The target was a TusA family sulfurtransferase from Thiomicrorhabdus: MQTLDFSGLACPMPVIKLKKFLAESPDVIQPFLVVLTDKGGLKDIPAFCKQKELSCELKQTEPCLVFQIQRAVHGIE

The starting binder was a nanobody, numbered sequentially along its chain: QVQLVETGGGSVQAGDSLTLSCAASERIDSDFALGWYRQVPGKEREPVAALFLISGSTNYADSVEGRFTISRDNAKNTMYLRMSSLKPEDTAVYYCAAWDLDDVDDDEGYWGQGTQVTVSS

Here is the predicted structure of the unmutated complex.
Amino acid sequence: MQTLDFSGLACPMPVIKLKKFLAESPDVIQPFLVVLTDKGGLKDIPAFCKQKELSCELKQTEPCLVFQIQRAVHGIE
Amino acid sequence: QVQLVETGGGSVQAGDSLTLSCAASERIDSDFALGWYRQVPGKEREPVAALFLISGSTNYADSVEGRFTISRDNAKNTMYLRMSSLKPEDTAVYYCAAWDLDDVDDDEGYWGQGTQVTVSS
């Protein structure tokens, strides 16, 4: 499972970098992890994912935030 | 293309308040992230405040927490930085920034040309 490490980045940069990854990797349908240290991400990452119809599961809050993210798929494929 | 113009900078005394404005040339929709940055000559531009419009969440640098407030007036297409209890250490050129979260090519953001804030002892 691929991991994106956005540790040390302040809002809004974790979301900006996530957006860029999705744009540059249209063929990635597997779940991936996003790691960040900015606690604003507790609100910002799920809000972005909801807006972009991505699945978003919070896996960890300490010592850093970890989200599991996946592009919406039609059913289990 | 979004153009951003900062206004409201100037020279003030320590302890004073000042409000910066950032006007956008095009509508800033809920799909934007907004921010204020500052730069002291010889140093890297540093984040001051951010507003994530989808969630309404705000974030501040530790050095300004409790003293600065970022806000937006949707009707005027303008964002603000209200600065209170200003210190000489707040002296810098202040830049507003915006990122279009729907534009896949916008990872650098849109930036104003900056406005000088000078705080004297």
């Amino acid at each position: 499972m691929q991991t994106l490490d956005f540790s040390g980045l302040a809002c809004p940069m974790p979301v900006i970098k996530l957006k860029k990854f999705l744009a540059e990797s249209p063929d990635v349908i597997q779940p991936f992890l996003v790691v960040l240290t900015d606690k604003g991400g507790l609100k910002d990452i799920p809000a972005f994912c909801k807006q972009k119809e991505l699945s978003c599961e919070l896996k960890q809050t300490e010592p850093c935030l970890v989200f599991q993210i996946q592009r919406a798929v039609h059913g289990i494929e | 293309q979004v153009q951003l113009v900062e206004t409201g900078g100037g020279s003030v005394q320590a302890g004073d308040s000042l409000t910066l404005s950032c006007a956008a040339s095009e509508r800033i929709d809920s799909d934007f992230a907004l921010g204020w940055y500052r730069q002291v000559p010889g140093k890297e531009r540093e984040p001051v405040a951010a507003l994530f419009l989808i969630s309404g969440s705000t974030n501040y640098a530790d050095s300004v927490e409790g003293r600065f407030t970022i806000s937006r007036d949707n009707a005027k297409n303008t964002m603000y930085l209200r600065m209170s209890s200003l210190k000489p250490e707040d002296t810098a050129v202040y830049y507003c920034a915006a990122w279009d979260l729907d534009d896949v090519d916008d990872d650098e953001g849109y930036w104003g040309q900056g406005t000088q804030v000078t705080v004297s002892s």

Nothing here was measured in a lab: every structure and every outcome came from computation.

The first step was V104S on the binder, and according to the prediction it left binding essentially unaffected. V104, in CDR3, had rested against the target's A23. The smaller, polar serine only grazed A23 and K19, and binder D100 lost a backbone hydrogen bond to K19. Apparently neither contact mattered much, and the starting design remained the baseline.

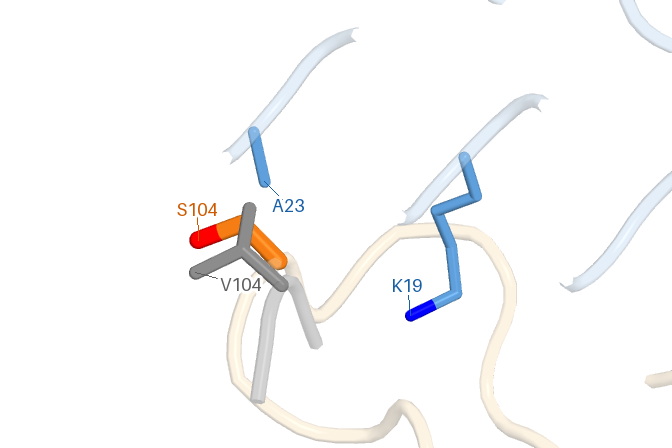
V104S, with the old side chain in gray, the new one in orange, and target residues K19 and A23 in blue. Dashes in these pictures mark polar contacts in a single prediction; the description keeps to bonds found in a majority of the models.

Next came I54Y/L101I, and predicted affinity decreased relative to the baseline. I54, in CDR2, had lain against the target's A47 and Q51, and L101, in CDR3, against its V15 and F48. The variant could not be placed reliably on the target, so there were no new contacts to explain the loss, and either substitution could have caused it.

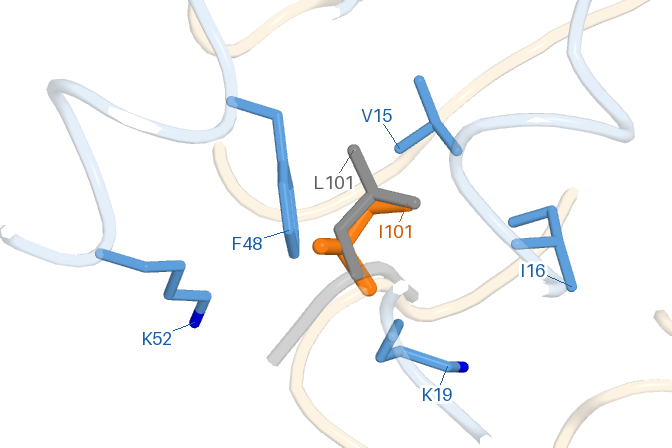
L101I, shown with target residues V15, I16, K19, F48 and K52.

D106N likely left complex formation unaffected. Binder D106 and D100 had both made backbone hydrogen bonds to the target's K19, and both bonds disappeared, while binder W99 gained a contact with target M13. The negative charge at 106 seemed dispensable, but the substitution was not kept.

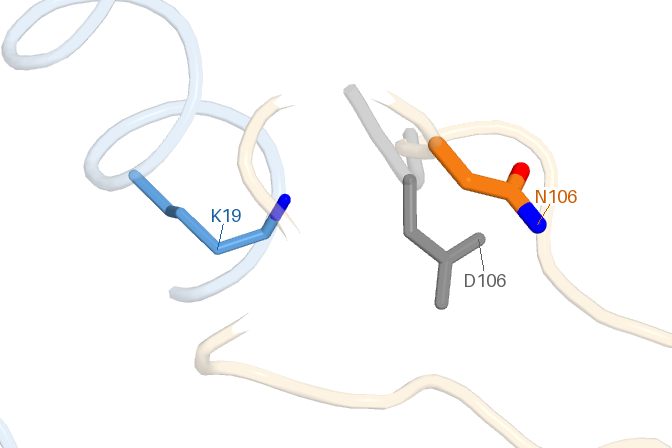
D106N beside the target's K19.

With L101N/D107Y, the binder's predicted affinity stayed about where it was. N101 traded leucine's hydrophobic contacts for a backbone hydrogen bond to target K19, and Y107 still leaned on target K20 without aspartate's salt bridge. The binder also lost links to the target's Q51, K52 and A23. However, its F32 moved onto target V15, I16 and F48, perhaps covering for the leucine. The baseline stood.

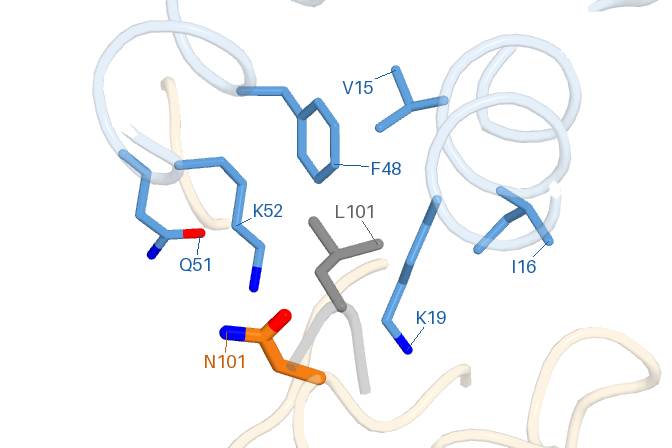
L101N among target residues V15, I16, K19, F48, Q51 and K52.

According to the modelling, I54M/N59Q greatly increased binding. Methionine, flexible and unbranched, kept isoleucine's contacts with target A47 and Q51 and also reached F48. Glutamine at 59, one carbon longer than asparagine, stayed on target C11 and extended to G40. Meanwhile, binder L101 shifted from target F48 to I16. Longer reach from CDR2 may have improved the fit, though this step could not divide the credit. Both substitutions entered the baseline.

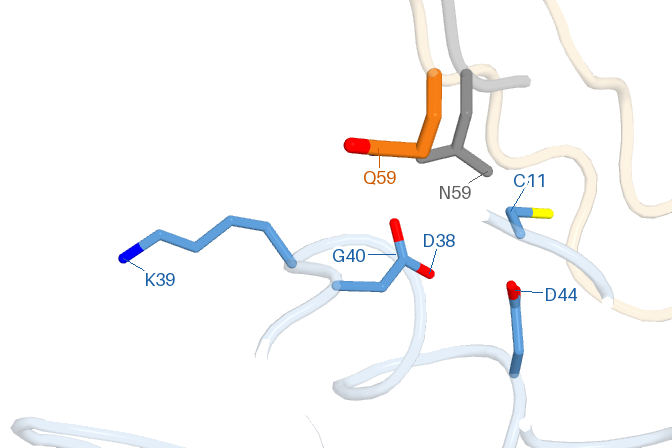
N59Q with the target's C11, D38, K39, G40 and D44.

For the variant L101D/D106Y, computed affinity decreased relative to that new baseline. D101 left the target's V15 and I16 for a salt bridge with its K52, and Y106 lost the backbone bond to target K19 without finding a stable partner. Binder F32 moved in again, but CDR2 lost contacts with target P12, A47 and G40. The new charge pair apparently could not make up for all this.

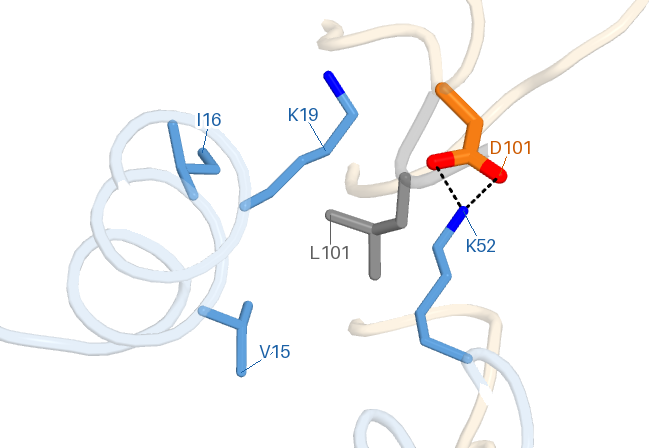
L101D with the target's V15, I16, K19 and K52.

M54I/D103S likely disfavored complex formation, and strongly. Back at isoleucine, position 54 held target A47 and Q51 but lost F48, and binder F52 came away from target P12. S103 preserved aspartate's backbone hydrogen bond to target K19, though without a negative charge near that lysine. Either the looser packing or the missing charge could have been responsible.

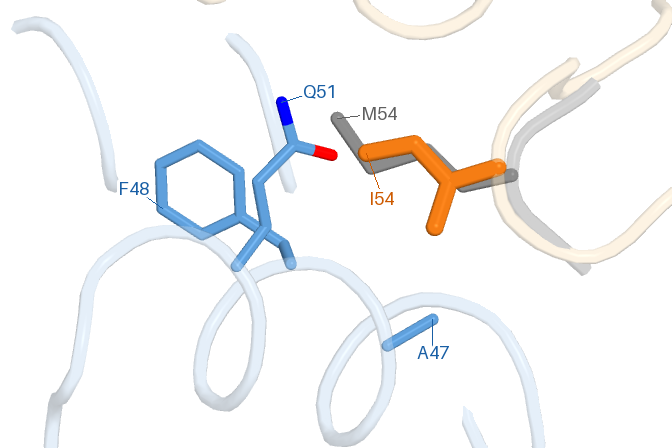
M54I beside target residues A47, F48 and Q51.

With L101W/D102Q, expected affinity fell sharply. In the baseline, L101 sat against the target's V15 and I16, and D102 formed a salt bridge with its K52. The pair added a bulky ring and removed a charge next door. Either could plausibly have hurt, but no trustworthy arrangement of the complex emerged to show how.

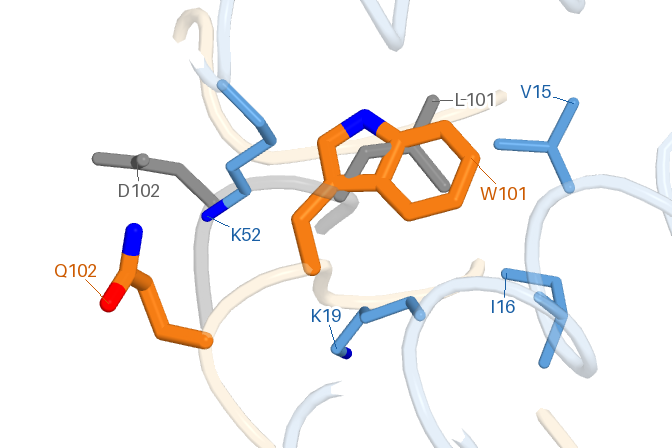
L101W/D102Q with target residues V15, I16, K19 and K52.

According to the prediction, V104E/D107N increased binding. Glutamate settled against target A23, which valine by then only brushed. N107 kept the contact with target K20 and added a hydrogen bond to K19, while binder D100 lost its backbone bond to that lysine. In effect, a negative charge moved along CDR3, which may have suited this lysine-rich helix. The two substitutions were carried forward together.

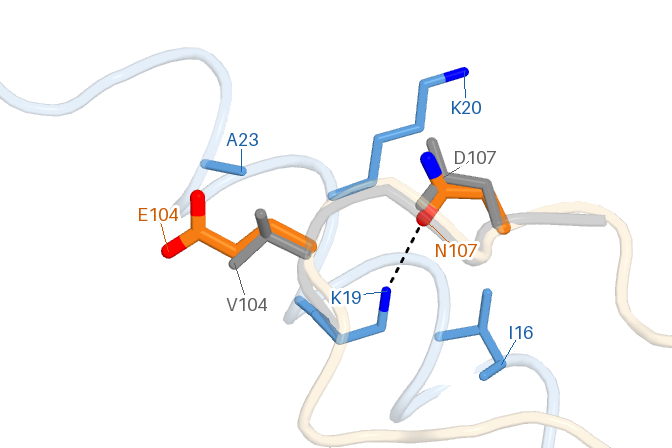
V104E/D107N with target residues I16, K19, K20 and A23.

Then came L101A, and predicted affinity dropped far below the baseline. Leucine had covered the target's V15 and I16, and with alanine the binder had no dependable placement. Because this substitution came alone, it pointed directly at position 101. A methyl group was probably too small to cover that hydrophobic patch. Asparagine had been tolerated, but in a different background, with binder F32 filling in.

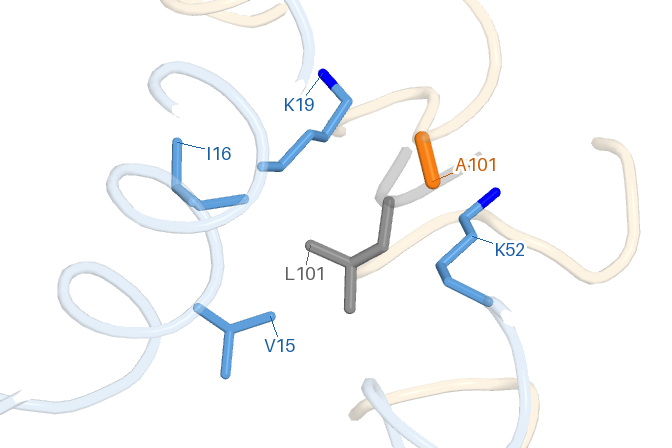
L101A near the target's V15, I16, K19 and K52.

F52V, in the binder's CDR2, likely favored complex formation. Phenylalanine had touched the target's C11, P12, V15 and D44, whereas valine touched only D44. Binder S55 gained packing against D44, while M54 lost target Q51 and L101 lost target I16. These contacts did not readily explain the gain, though a smaller side chain may have let the loop sit more comfortably against the target. V52 joined the baseline.

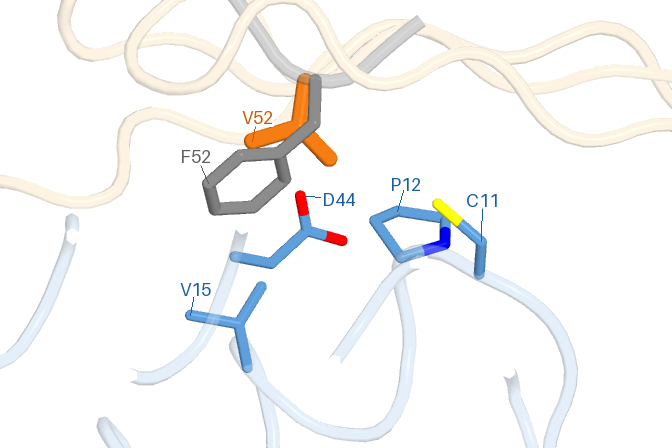
F52V with target residues C11, P12, V15 and D44.

With E104R, modelled affinity stayed roughly where it was. Arginine lay against target A23, as glutamate had, and added a hydrogen bond to its backbone. Since reversing the charge made so little difference, the earlier gain from V104E/D107N probably did not depend on a negative charge at 104. The baseline kept glutamate.

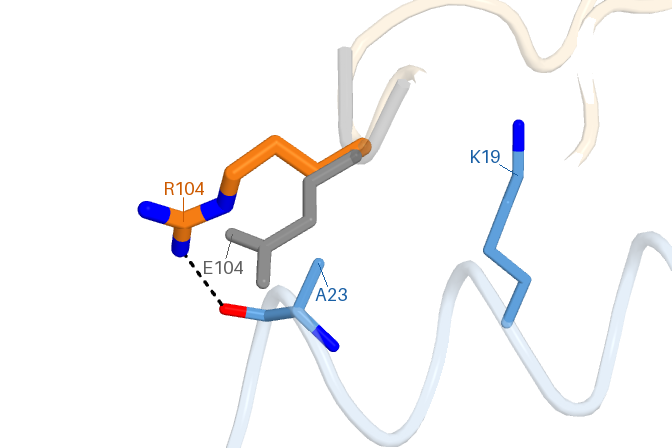
E104R beside the target's K19 and A23.

According to the calculation, A50I/D103T greatly decreased binding. Isoleucine kept alanine's contact with target C11 and added P12, but the binder's framework residue P47 lost target A10. Threonine gave up the backbone hydrogen bond from 103 to target K19, and binder D106 and N107 lost their bonds to that lysine too. Crowding at 50 was one possible cause. Another was the loss of D103, whose replacement had now twice accompanied a large decline, though never on its own.

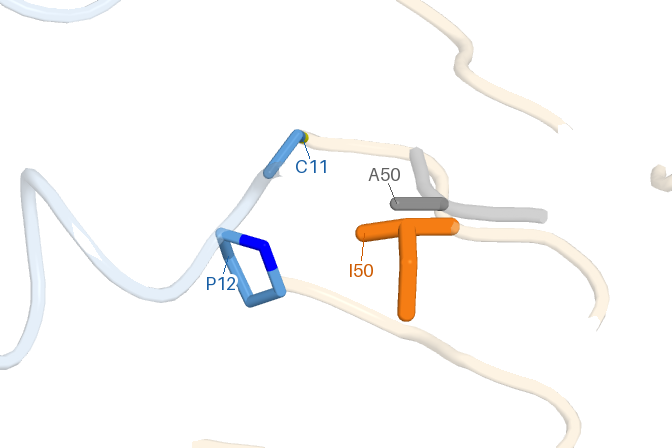
A50I beside the target's C11 and P12.

For S55K, predicted affinity decreased relative to the baseline. Serine had nestled against the target's K43 and D44 and hydrogen bonded to D44. Lysine only skimmed K43 and A47, although binder S57 picked up target G40 and a backbone bond to D44. A long, positive side chain was probably a poor match for a tight site next to the target's own lysine.

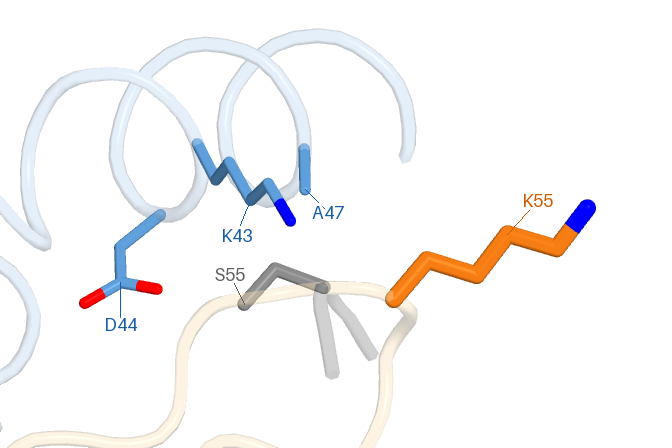
S55K with target residues K43, D44 and A47.

L101W, this time alone, likely disfavored complex formation by a wide margin. Tryptophan kept leucine's contact with target V15 and added F48, and the binder gained contacts with target Q51 and M13 elsewhere. But binder S55 lost its packing against D44, and N107 its hydrogen bond to K19. The large ring may have nudged both loops out of position, so touching more of the target did not mean fitting it better.

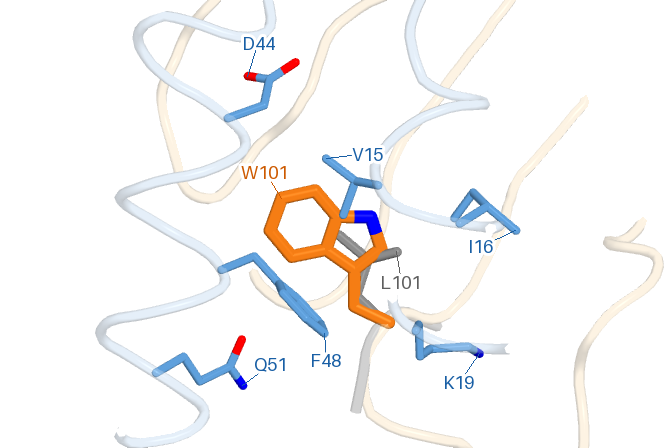
L101W among target residues V15, I16, K19, D44, F48 and Q51.

With D31T/M54I, expected affinity held about level, and the baseline was retained. Threonine, in CDR1, lost aspartate's hydrogen bond to target Q51. Isoleucine at 54 now reached both A47 and F48 on the target, just as methionine did. In M54I/D103S it had missed F48, so that earlier decline may have reflected the different surroundings, before F52V, or the substitution at 103.

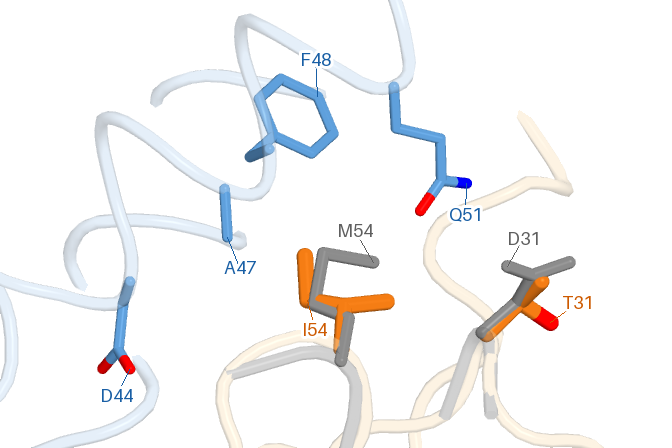
D31T/M54I with the target's D44, A47, F48 and Q51.

According to the prediction, S55G/D102N decreased binding. Glycine lacked the hydroxyl of serine and lost the hydrogen bond to target D44, while asparagine reduced the salt bridge with target K52 to a hydrogen bond. New contacts from binder V52 to target P12, and from binder S57 to target G40, evidently did not compensate. Two polar links weakened at once, so neither could be singled out.

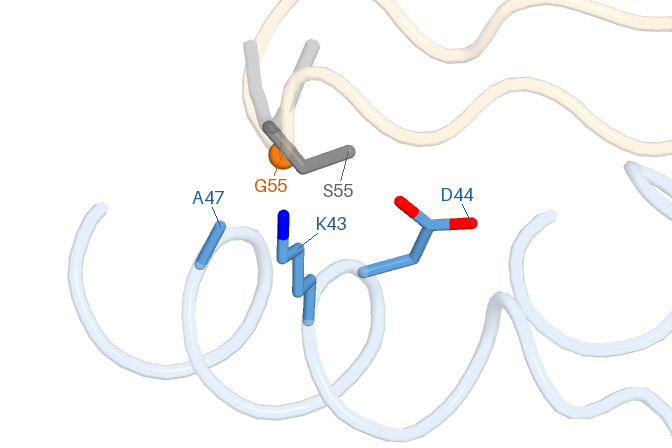
S55G near the target's K43, D44 and A47.

For A33T/S57G, computed affinity fell far below the baseline. A33, in CDR1, had sat against target P12, while S57 had only lightly touched target G40 and D44. The variant's position on the target was too uncertain to read contacts from. Threonine might have crowded the proline, or glycine might have loosened CDR2, but both ideas remained conjecture.

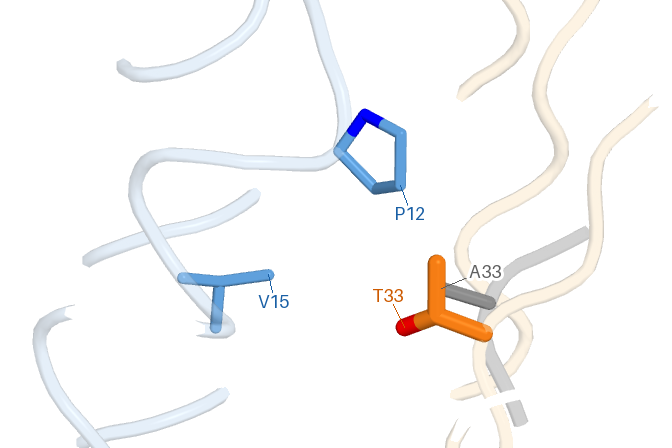
A33T beside the target's P12 and V15.

The best design overall carried F52V/I54M/N59Q/V104E/D107N, had a confidently modelled interface, and was predicted to bind far better than the start: QVQLVETGGGSVQAGDSLTLSCAASERIDSDFALGWYRQVPGKEREPVAALVLMSGSTQYADSVEGRFTISRDNAKNTMYLRMSSLKPEDTAVYYCAAWDLDDEDDNEGYWGQGTQVTVSS

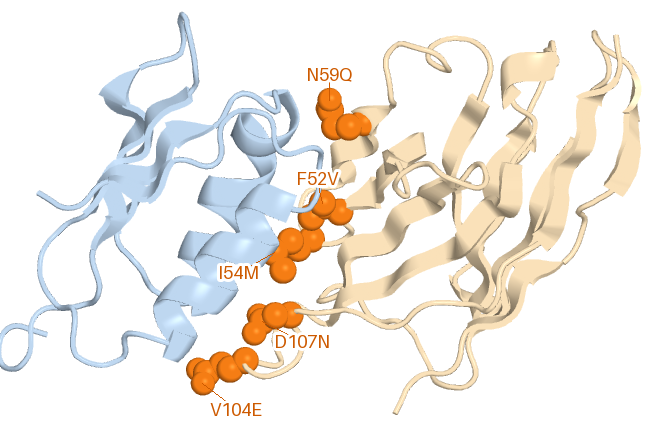
The whole final complex, with the target in pale blue, the binder in pale orange, and side chains that differ from the start as orange spheres.

So what did this target want from a binder? The predictions favored hydrophobic side chains of moderate size on its helices: leucine at binder position 101 against target V15, and methionine at 54 against A47 and F48, with isoleucine apparently serving when it reached both. Near target D44, they favored valine over phenylalanine at 52, and a small hydrogen-bonding serine at 55. Around the target's loop from A10 to P12, the best binder kept alanines at 33 and 50, along with P47 and W99, while its Q59 spanned target C11 and G40.

Along the target's lysines, the predictions favored a polar, acidic CDR3, with D102 paired with K52, backbone bonds from D103 and D106 to K19, and N107 meeting K19 and K20. Position 104 accepted quite different side chains.

The clearest things to avoid, each predicted to weaken binding on its own, were alanine or tryptophan at 101 and lysine at 55. Adding bulk at 33 or 50, placing tyrosine at 54 or glycine at 55 or 57, and removing the acids at 102 or 103 also looked unfavorable, though that evidence came only from paired substitutions.